Client: My target is a DUF4242 domain-containing protein from Burkholderia: MNETRAWPSGNGKPVCMLRFDHAECAALTGIPFEKGVDDLDEYFAGVLVDDRVGPMQFMYYLNAPIKGVVVSVDSWVKTAHAVEVVKTRFGLAASDLYWVTSIE

The starting binder is an antibody Fv: VH: EVQLVQSGAEVKKPGSSVKVSCKASGGTFSNYAISWVRQAPGQGLEWMGGIIPNSGLTNYAQKFQGRVTITADESTSTAYMELSSLRSEDTAVYYCARDYNVFPYFGFASWGQGTLVTVSS VL: NFMLTQPHSVSESPGKTVTISCTRSSGDPDLLVIYWYQQRPGSAPTTVIYRNNQRRSGVPDRFSGSIDSSSNSASLTISGLKTEDEADYYCQSVEFSTFYAVFGGGTKLTVL

In silico complex, binder last:
């Protein structure tokens, strides 16, 4: 399992949103989440490094109207590849995702 | 609070291009989306596209795809919107706007003062 | 992609309450997120409500926002109307798969 490393929010691109809160995601990934704050909201974020896609950031906003974890990767990673890795690594079905981005 | 200051008004001929700048101060620039929104006289707001400065990730409304280029320079905390092949219907006030946070995108916390671009023959 | 529909104009007397609707033509009920902007004549827009129902700092508590996911709609409610509230109001949402920002057509509020 890759070591956990803090990765600042906003460095990278979002690829999908998981239908989990941060506690469920921490259990799923085995990584610690760090609390932070941006302009409007407190969040929890963690980073998991995967051999296939590199750093994956998991971010959950405490007061967001959509309760889910956004997964972000470095901008040069292909979106479809990143999403496939997330799904296969964590045993997720398409129904476990709120959305997958079409942006590259 | 982040402040967005835009370049001054421009008068352009049809077929030319315009490049409008948007300088951010008083806050973080690199990881928050900057969007461009225009408003023709007497009309509503129309989203053109945006950029996340640190990744260079851009997204353009289909209507402007191929005519708009949005860029950012982290060293000067400045975003740019260039619109080419101008037509008279491109006469509008062009606003930059900054997202509230990295996610969800495109809810705007701060707006620039606007830049009037007049396209006349 | 979807459209946001707002009434073209609304009017009401000072001290009364007005509601401005914003209806999304289609989309996942779980993904309805609405922002509201106020634009006075000759000025840039300013944000009054973010993420459905949260007031921006400095916005009076007589402004409130709500959504109804089952009807794909949102409302901006202004109670205790003042003449200073006279402005154009825009709702805005995002298409999450593309991250396109989508604006409603705008509503002109007149305070008579």
């Amino acid at each position: 399992m890759n070591e956990t490393r803090a990765w600042p929010s906003g460095n990278g691109k979002p690829v999908c949103m998981l239908r989990f809160d941060h506690a469920e995601c921490a259990a799923l990934t085995g990584i610690p989440f760090e609390k932070g704050v941006d302009d409007l909201d407190e969040y929890f974020a963690g980073v998991l490094v995967d051999d296939r896609v590199g750093p994956m950031q998991f971010m959950y906003y405490l007061n967001a109207p959509i309760k889910g974890v956004v997964v972000s990767v470095d901008s040069w990673v292909k979106t479809a590849h990143a999403v496939e890795v997330v799904k296969t690594r964590f045993g997720l079905a398409a129904s476990d995702l709120y959305w997958v981005t079409s942006i590259e | 609070e982040v402040q967005l200051v835009q370049s001054g008004a421009e008068v352009k001929k049809p077929g030319s291009s315009v490049k409008v700048s948007c300088k951010a101060s008083g806050g973080t620039f690199s990881n928050y989306a900057i969007s461009w929104v225009r408003q023709a006289p007497g009309q509503g707001l129309e989203w053109m596209g945006g950029i996340i400065p640190n990744s260079g990730l851009t997204n353009y409304a289909q209507k402007f795809q191929g005519r708009v280029t949005i860029t950012a320079d982290e060293s000067t905390s400045t975003a740019y919107m260039e619109l080419s092949s101008l037509r008279s219907e491109d006469t509008a006030v062009y606003y930059c706007a900054r997202d509230y946070n990295v996610f969800p995108y495109f809810g705007f916390a701060s707006w620039g003062q606007g830049t009037l671009v007049t396209v006349s023959s | 992609n979807f459209m946001l529909t707002q009434p073209h104009s609304v009017s009401e007397s000072p001290g009364k309450t007005v509601t401005i609707s914003c209806t999304r033509s289609s989309g996942d009920p779980d993904l309805l997120v609405i922002y509201w902007y106020q634009q006075r004549p000759g000025s840039a827009p300013t944000t009054v409500i973010y993420r459905n129902n949260q007031r921006r700092s400095g916005v009076p508590d007589r402004f409130s926002g709500s959504i109804d996911s089952s009807s794909n709609s949102a409302s901006l409610t202004i109670s205790g109307l003042k003449t200073e509230d006279e402005a154009d109001y825009y709702c805005q949402s995002v298409e999450f798969s593309t991250f396109y920002a989508v604006f409603g057509g705008g509503t002109k509020l007149t305070v008579l």

How does it sit?

Consultant: The structures, and the effect of every mutation, are computed predictions rather than measurements. Numbering is sequential along each chain.

VL Leu31 and Phe96 lie against a hydrophobic patch formed by target Ile66 and Trp99. Three salt bridges join the partners: VH Arg98 to target Asp39, VL Arg51 to target Asp41, and VL Asp30 to target Arg19.

Client: VH Tyr100, in CDR-H3, touches target Leu40, VL Val33 touches target Pro65 and Ile66, and VH Ile52 has no regular partner. Does VH Ile52Asn/Tyr100Trp with VL Val33Phe give stronger binding than this starting template?

Consultant: No, predicted binding is far weaker. No reliable pose emerges, so contacts cannot explain it, though the two larger rings may crowd the interface.

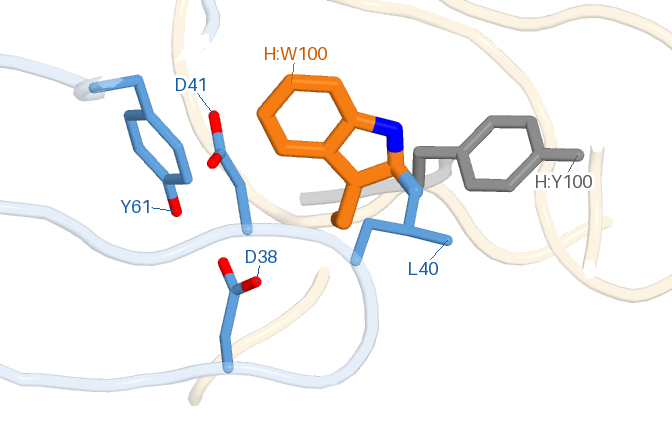
VH Tyr100Trp is shown with target Asp38, Leu40, Asp41 and Tyr61, with the old side chain gray, the new one orange and the target blue. These views use one predicted model apiece and draw its polar contacts as dashes; the discussion ignores those that don't recur across predictions.

Client: VL Leu31, in CDR-L1, meets target Ile66, Tyr98 and Trp99, and VL framework residue Tyr50 meets target Leu40. Gain, loss or no change from VL Leu31Asn/Tyr50Thr?

Consultant: A large predicted loss, again without a dependable pose. Polar asparagine probably suits the hydrophobic patch poorly, but either mutation could contribute.

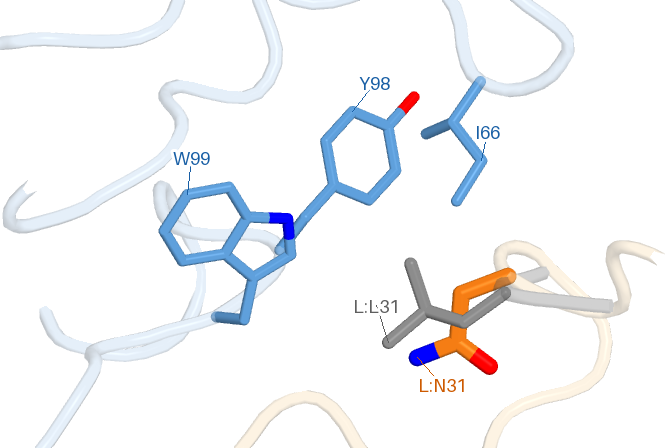
VL Leu31Asn is shown with target Ile66, Tyr98 and Trp99.

Client: VH Tyr100 rests on target Leu40, while VH Val102 only grazes target Tyr61. What would you anticipate from VH Tyr100Arg/Val102Arg?

Consultant: A predicted improvement, and this becomes the template. VH Arg100 keeps the Leu40 contact. VH Arg102 forms a salt bridge with target Glu3, lies against Met59 and Tyr61, and hydrogen-bonds to Tyr61 through its backbone. VH Tyr32 also reaches target Asp38. Polar, positively charged residues plausibly suit this acidic region, though the two mutations share the credit.

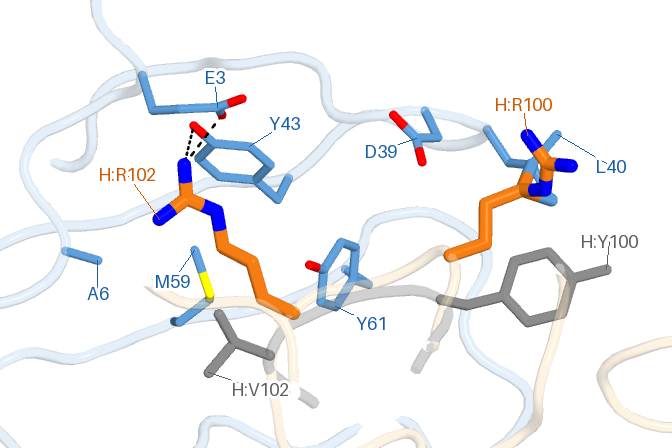
VH Tyr100Arg/Val102Arg is shown with target Glu3, Leu40, Met59 and Tyr61.

Client: Now VH Asn101 touches target Tyr61, VH Phe103 touches target Pro14, and the backbone of VL Ser97, in CDR-L3, bonds to target Thr101 and Ser102. Does VH Asn101Ser/Phe103His with VL Ser97Pro strengthen binding?

Consultant: No, predicted binding roughly matches the template, which stays. Both VH replacements keep their partners, and the proline rests on target Thr101 while still bonding to Ser102. Largely preserved contacts may explain the tie.

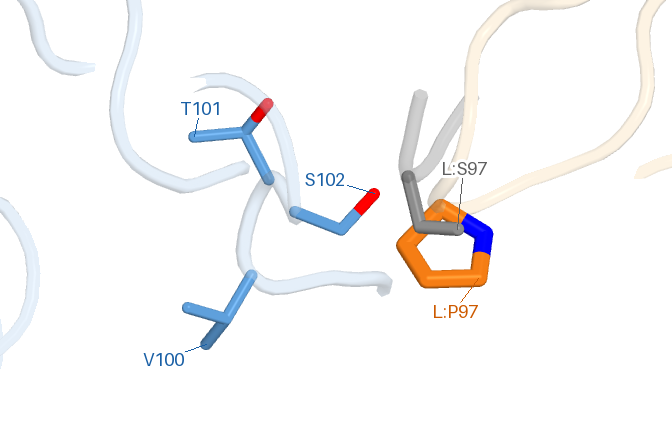
VL Ser97Pro is shown with target Val100, Thr101 and Ser102.

Client: From those same contacts, gain, loss or no change with just VH Phe103His and VL Ser97Pro?

Consultant: Essentially no predicted change. The histidine adds a hydrogen bond to target Ser72, while VL Phe99 loses target Pro14, as in the previous step. Small gains and losses may cancel.

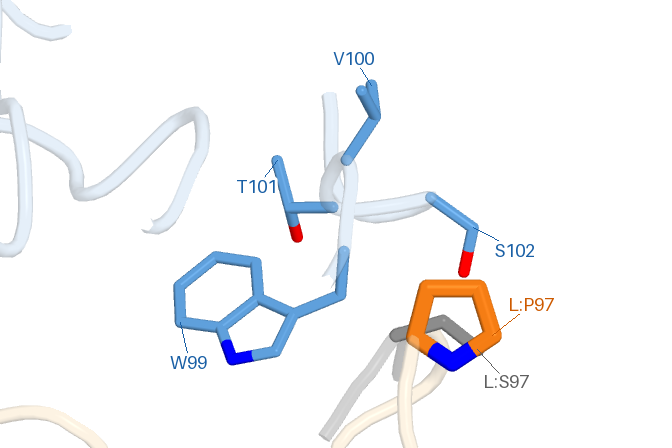
VL Ser97Pro is shown with target Trp99, Thr101 and Ser102.

Client: VH Arg100 touches target Leu40, VH Tyr105 skims target Met17, Ala64 and Ile66, and VL Tyr50 now lacks a consistent contact. What would you expect from VH Arg100Leu/Tyr105Asp with VL Tyr50His?

Consultant: About the same predicted binding. Leucine still meets target Leu40, aspartate only brushes Pro65, and histidine stays unengaged. Packing against Leu40 apparently needs no positive charge.

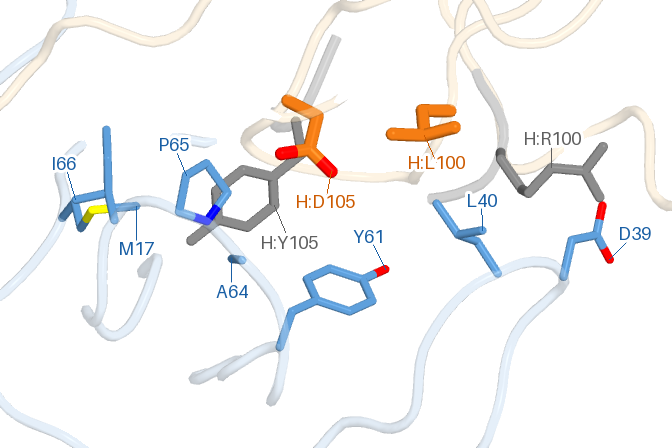
VH Arg100Leu/Tyr105Asp is shown with target Met17, Leu40, Pro65 and Ile66.

Client: VH Arg98 pairs with target Asp39, and VH Arg102 engages target Glu3, Met59 and Tyr61. Does VH Arg98Asn/Arg102Met bind more strongly than the template?

Consultant: No, predicted binding weakens. Neither replacement holds a contact, and VH Tyr32 and VL Asp30 lose packing too. Removing two positive charges from an acidic surface is the likely cause.

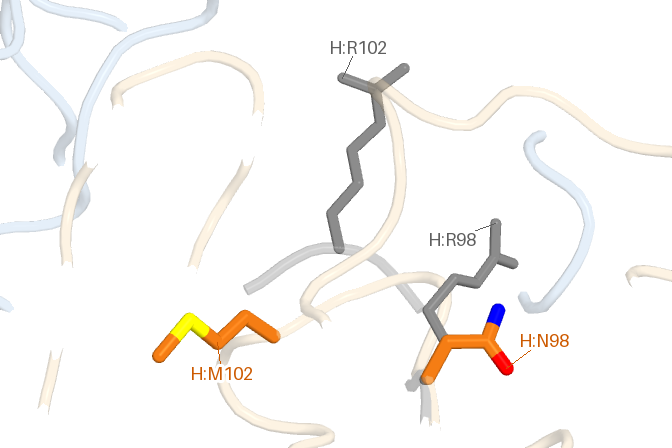
VH Arg98Asn/Arg102Met is shown with the old binder laid onto the new pose and no target residue close enough to draw.

Client: VH Arg100 sits on target Leu40, with VL Tyr50 unengaged. Gain, loss or no change from VH Arg100Tyr with VL Tyr50Val?

Consultant: No appreciable change is predicted. Tyrosine covers Leu40 again, and valine finds no partner. This suggests the earlier gain owes more to VH position 102 than to 100.

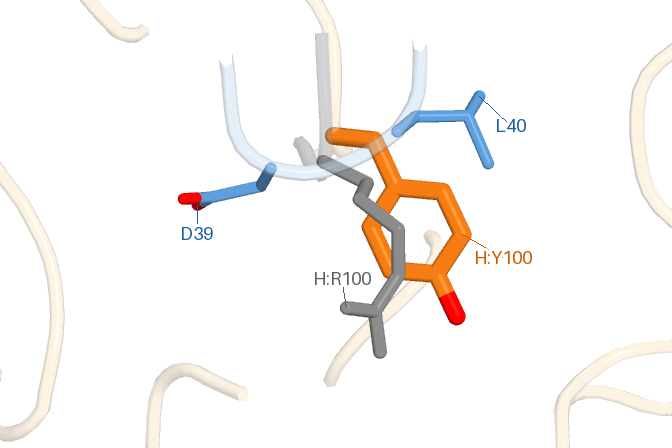
VH Arg100Tyr is shown with target Asp39 and Leu40.

Client: VH Arg102 reaches target Glu3, Met59 and Tyr61. Beside the unengaged VL Tyr50, VL Arg51 holds target Asp41 and Pro65. What would you anticipate from VH Arg102Thr with VL Tyr50Arg/Arg51Lys?

Consultant: Essentially unchanged predicted binding. VL Lys51 preserves both contacts, so either basic side chain seems to serve. VH Thr102 and VL Arg50 make no lasting contact, while VH Tyr105 gains target Ile66. The contacts do not clearly explain why losing Arg102 costs so little.

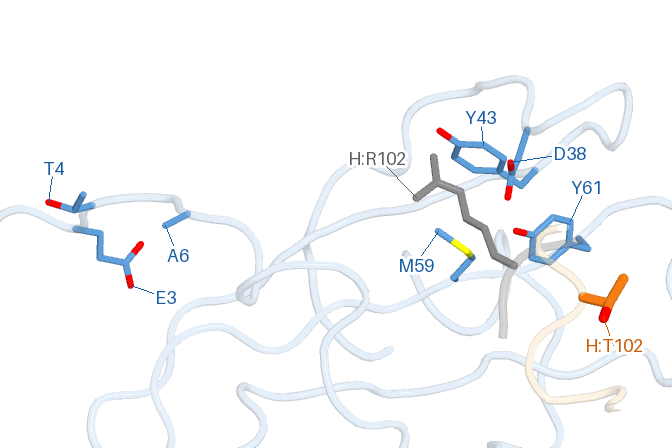
VH Arg102Thr is shown with target Glu3, Asp38, Met59 and Tyr61.

Client: VH Asn31, in CDR-H1, has no stable partner, while VH Arg100 and Arg102 hold the contacts just described. Does VH Asn31Ser/Arg100Leu/Arg102Lys strengthen binding?

Consultant: No, modelled binding stays level. Leucine keeps target Leu40, and lysine only skirts Asn11, Asp38 and Tyr61. VH Ser31, Ile52 and Asn54 all pick up target Asn11, which may compensate.

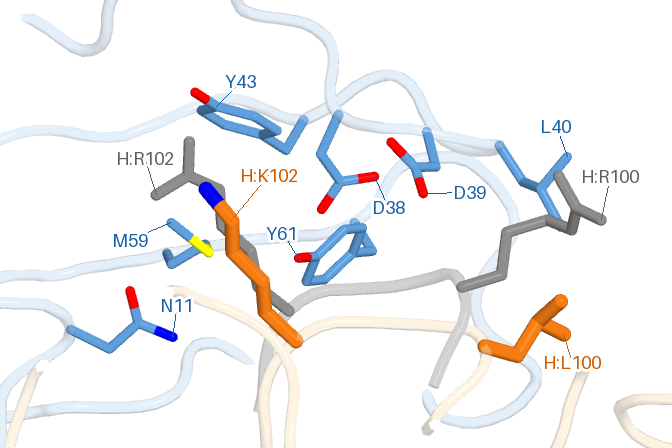
VH Arg100Leu/Arg102Lys is shown with target Asn11, Asp38, Leu40 and Tyr61.

Client: VH Leu57, in CDR-H2, leans on target Lys13, and VL Phe99 on target Pro14, Trp99 and Ile103. Gain, loss or no change from VH Leu57Asp with VL Phe99Met?

Consultant: A predicted loss. Aspartate hardly reaches target Lys13 despite the opposite charge, methionine keeps only Trp99 and Ile103, and VH Asn59 loses target Ile103. Reduced packing with no salt bridge in return may be responsible.

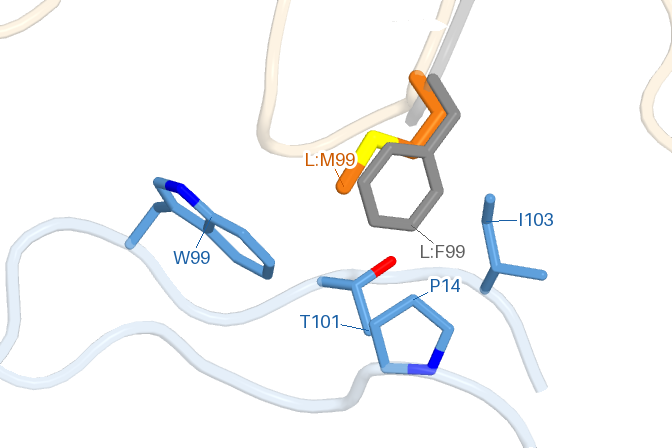
VL Phe99Met is shown with target Pro14, Trp99 and Ile103.

Client: VL Phe99 has those same three partners, VL Ser97 bonds to target Thr101 and Ser102, and VL Arg55, in CDR-L2, has no firm contact. What would you expect from VL Arg55Tyr/Ser97Pro/Phe99Ile?

Consultant: A predicted improvement, giving a new template. Proline keeps backbone bonds to both target residues and packs against Thr101, isoleucine touches only target Trp99, and tyrosine stays unengaged. VH Arg102 gains target Asn11, and VH Phe103 gains target Ile103. A stiffer, slimmer CDR-L3 may let CDR-H3 settle better, but proline brings no gain in earlier combinations, so it cannot take sole credit.

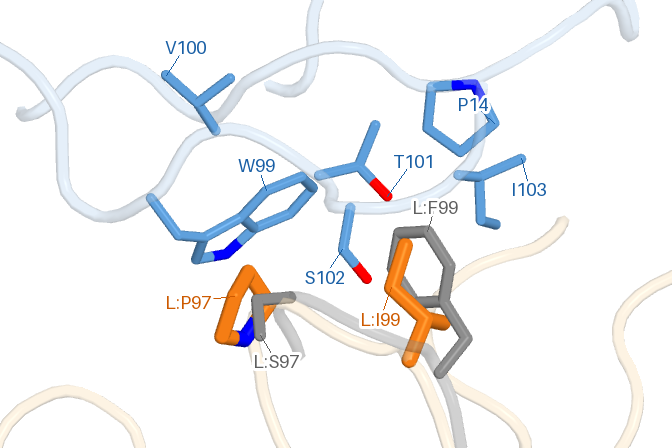
VL Ser97Pro/Phe99Ile is shown with target Trp99, Thr101, Ser102 and Ile103.

Client: VH Arg102 now bridges to target Asp38 and contacts Asn11, Met59 and Tyr61, while VL Pro97 holds target Thr101 and Ser102. Does VH Arg102Val with VL Pro97Ser give stronger binding?

Consultant: No, predicted binding falls. Valine touches only target Tyr61, and serine bonds only to Ser102. The lost polar contacts and Thr101 packing could both matter.

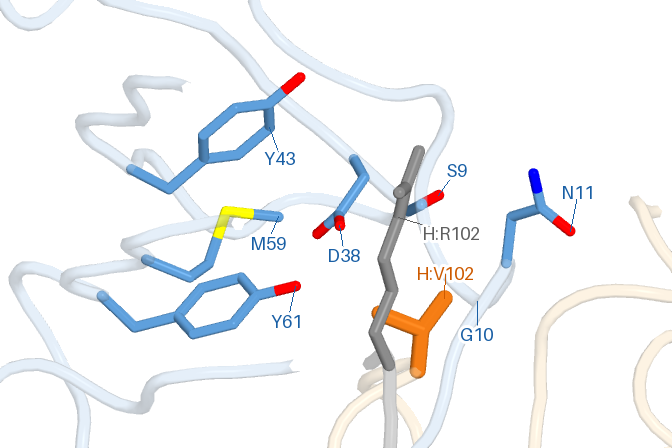
VH Arg102Val is shown with target Asn11, Asp38, Met59 and Tyr61.

Client: VH Arg100 and Asn101 both bond to target Asp41 in this template, and touch Leu40 and Tyr61 respectively. Gain, loss or no change from VH Arg100Tyr/Asn101Ser?

Consultant: No real change is predicted. Both keep their packing but give up Asp41, suggesting those two bonds are dispensable.

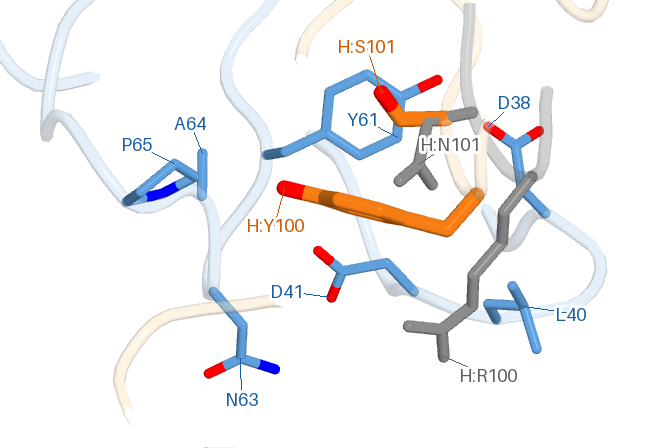
VH Arg100Tyr/Asn101Ser is shown with target Leu40, Asp41 and Tyr61.

Client: VH Arg98 still pairs with target Asp39, and VL Thr98 grazes target Ser102 and Ile103. What would you anticipate from VH Arg98Tyr with VL Thr98Met?

Consultant: A steep predicted decline. The binder shifts, tyrosine finds no partner, and methionine meets target Pro14. VH Arg100 takes over target Asp39, but VH Tyr32 and Leu57 lose their contacts. Both steps that remove VH Arg98 fare worse, suggesting it anchors the pose, although neither changes it alone.

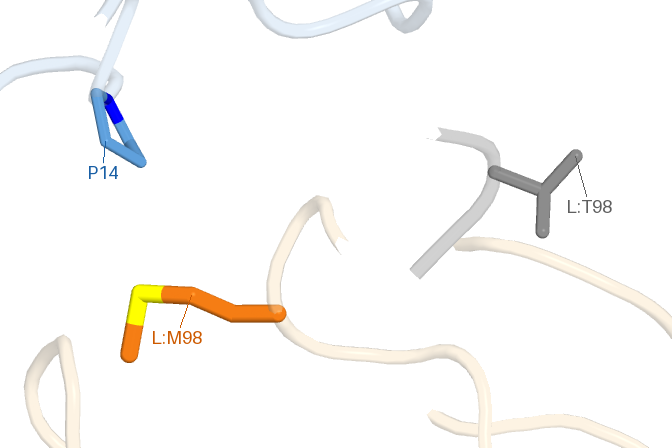
VL Thr98Met is shown with target Pro14, with the old binder laid onto the new pose.

Client: VH Asn101 contacts target Asp41 and Tyr61, and VL Phe96 spans target Ile66 and Trp99. Does VH Asn101Ser with VL Phe96Asn strengthen binding?

Consultant: No, predicted binding is much weaker. Serine keeps only target Tyr61, asparagine keeps only Trp99, and VL Pro97 loses its backbone bond to target Ser102. Since VH Asn101Ser is tolerated in other steps, taking the aromatic ring off the hydrophobic patch is the likelier cause.

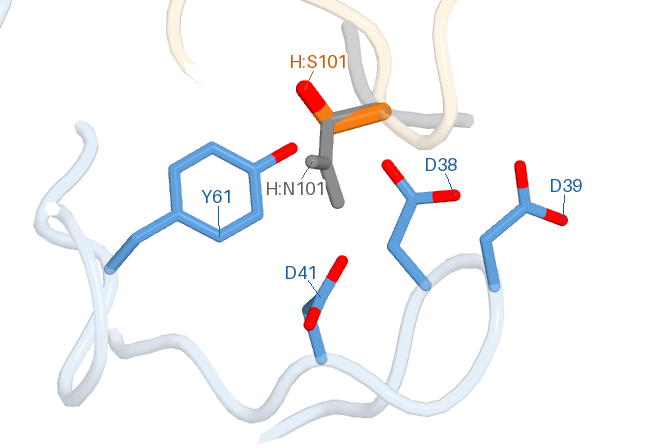
VH Asn101Ser is shown with target Asp38, Asp39, Asp41 and Tyr61.

Client: Which design comes out best overall?

Consultant: The one carrying VH Tyr100Arg/Val102Arg and VL Arg55Tyr/Ser97Pro/Phe99Ile: VH: EVQLVQSGAEVKKPGSSVKVSCKASGGTFSNYAISWVRQAPGQGLEWMGGIIPNSGLTNYAQKFQGRVTITADESTSTAYMELSSLRSEDTAVYYCARDRNRFPYFGFASWGQGTLVTVSS VL: NFMLTQPHSVSESPGKTVTISCTRSSGDPDLLVIYWYQQRPGSAPTTVIYRNNQYRSGVPDRFSGSIDSSSNSASLTISGLKTEDEADYYCQSVEFPTIYAVFGGGTKLTVL

Its predicted binding is far better than the starting design's, with moderate confidence in the modelled interface.

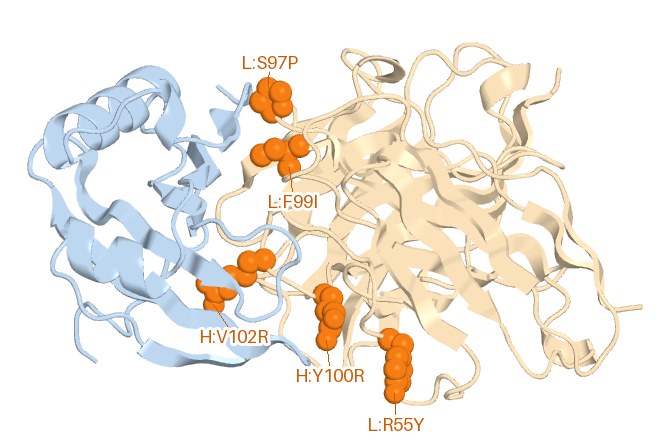
The final complex is shown with the target pale blue, the binder pale orange and side chains that differ from the start as orange spheres.

Client: So what does this target want from a binder?

Consultant: The predictions favor hydrophobic cover for target Ile66 and Trp99, from leucine at VL 31 and phenylalanine at VL 96. For the acidic stretch, they favor arginine at VH 98 facing target Asp39, and arginine or lysine at VL 51 facing target Asp41.

At VH 102, arginine makes the richest contacts, though lysine and threonine are tolerated alongside other mutations. VH 100 can meet target Leu40 with arginine, leucine or tyrosine. The favored CDR-L3 has proline at VL 97, its backbone bonded to target Ser102, and isoleucine at VL 99.

Because every step combines mutations, the warnings are inferences: avoid small polar residues on the hydrophobic patch, replacing VH Arg98, valine or methionine at VH 102, VH Asp57 paired with VL Met99, and enlarging VH 100 and VL 33 together.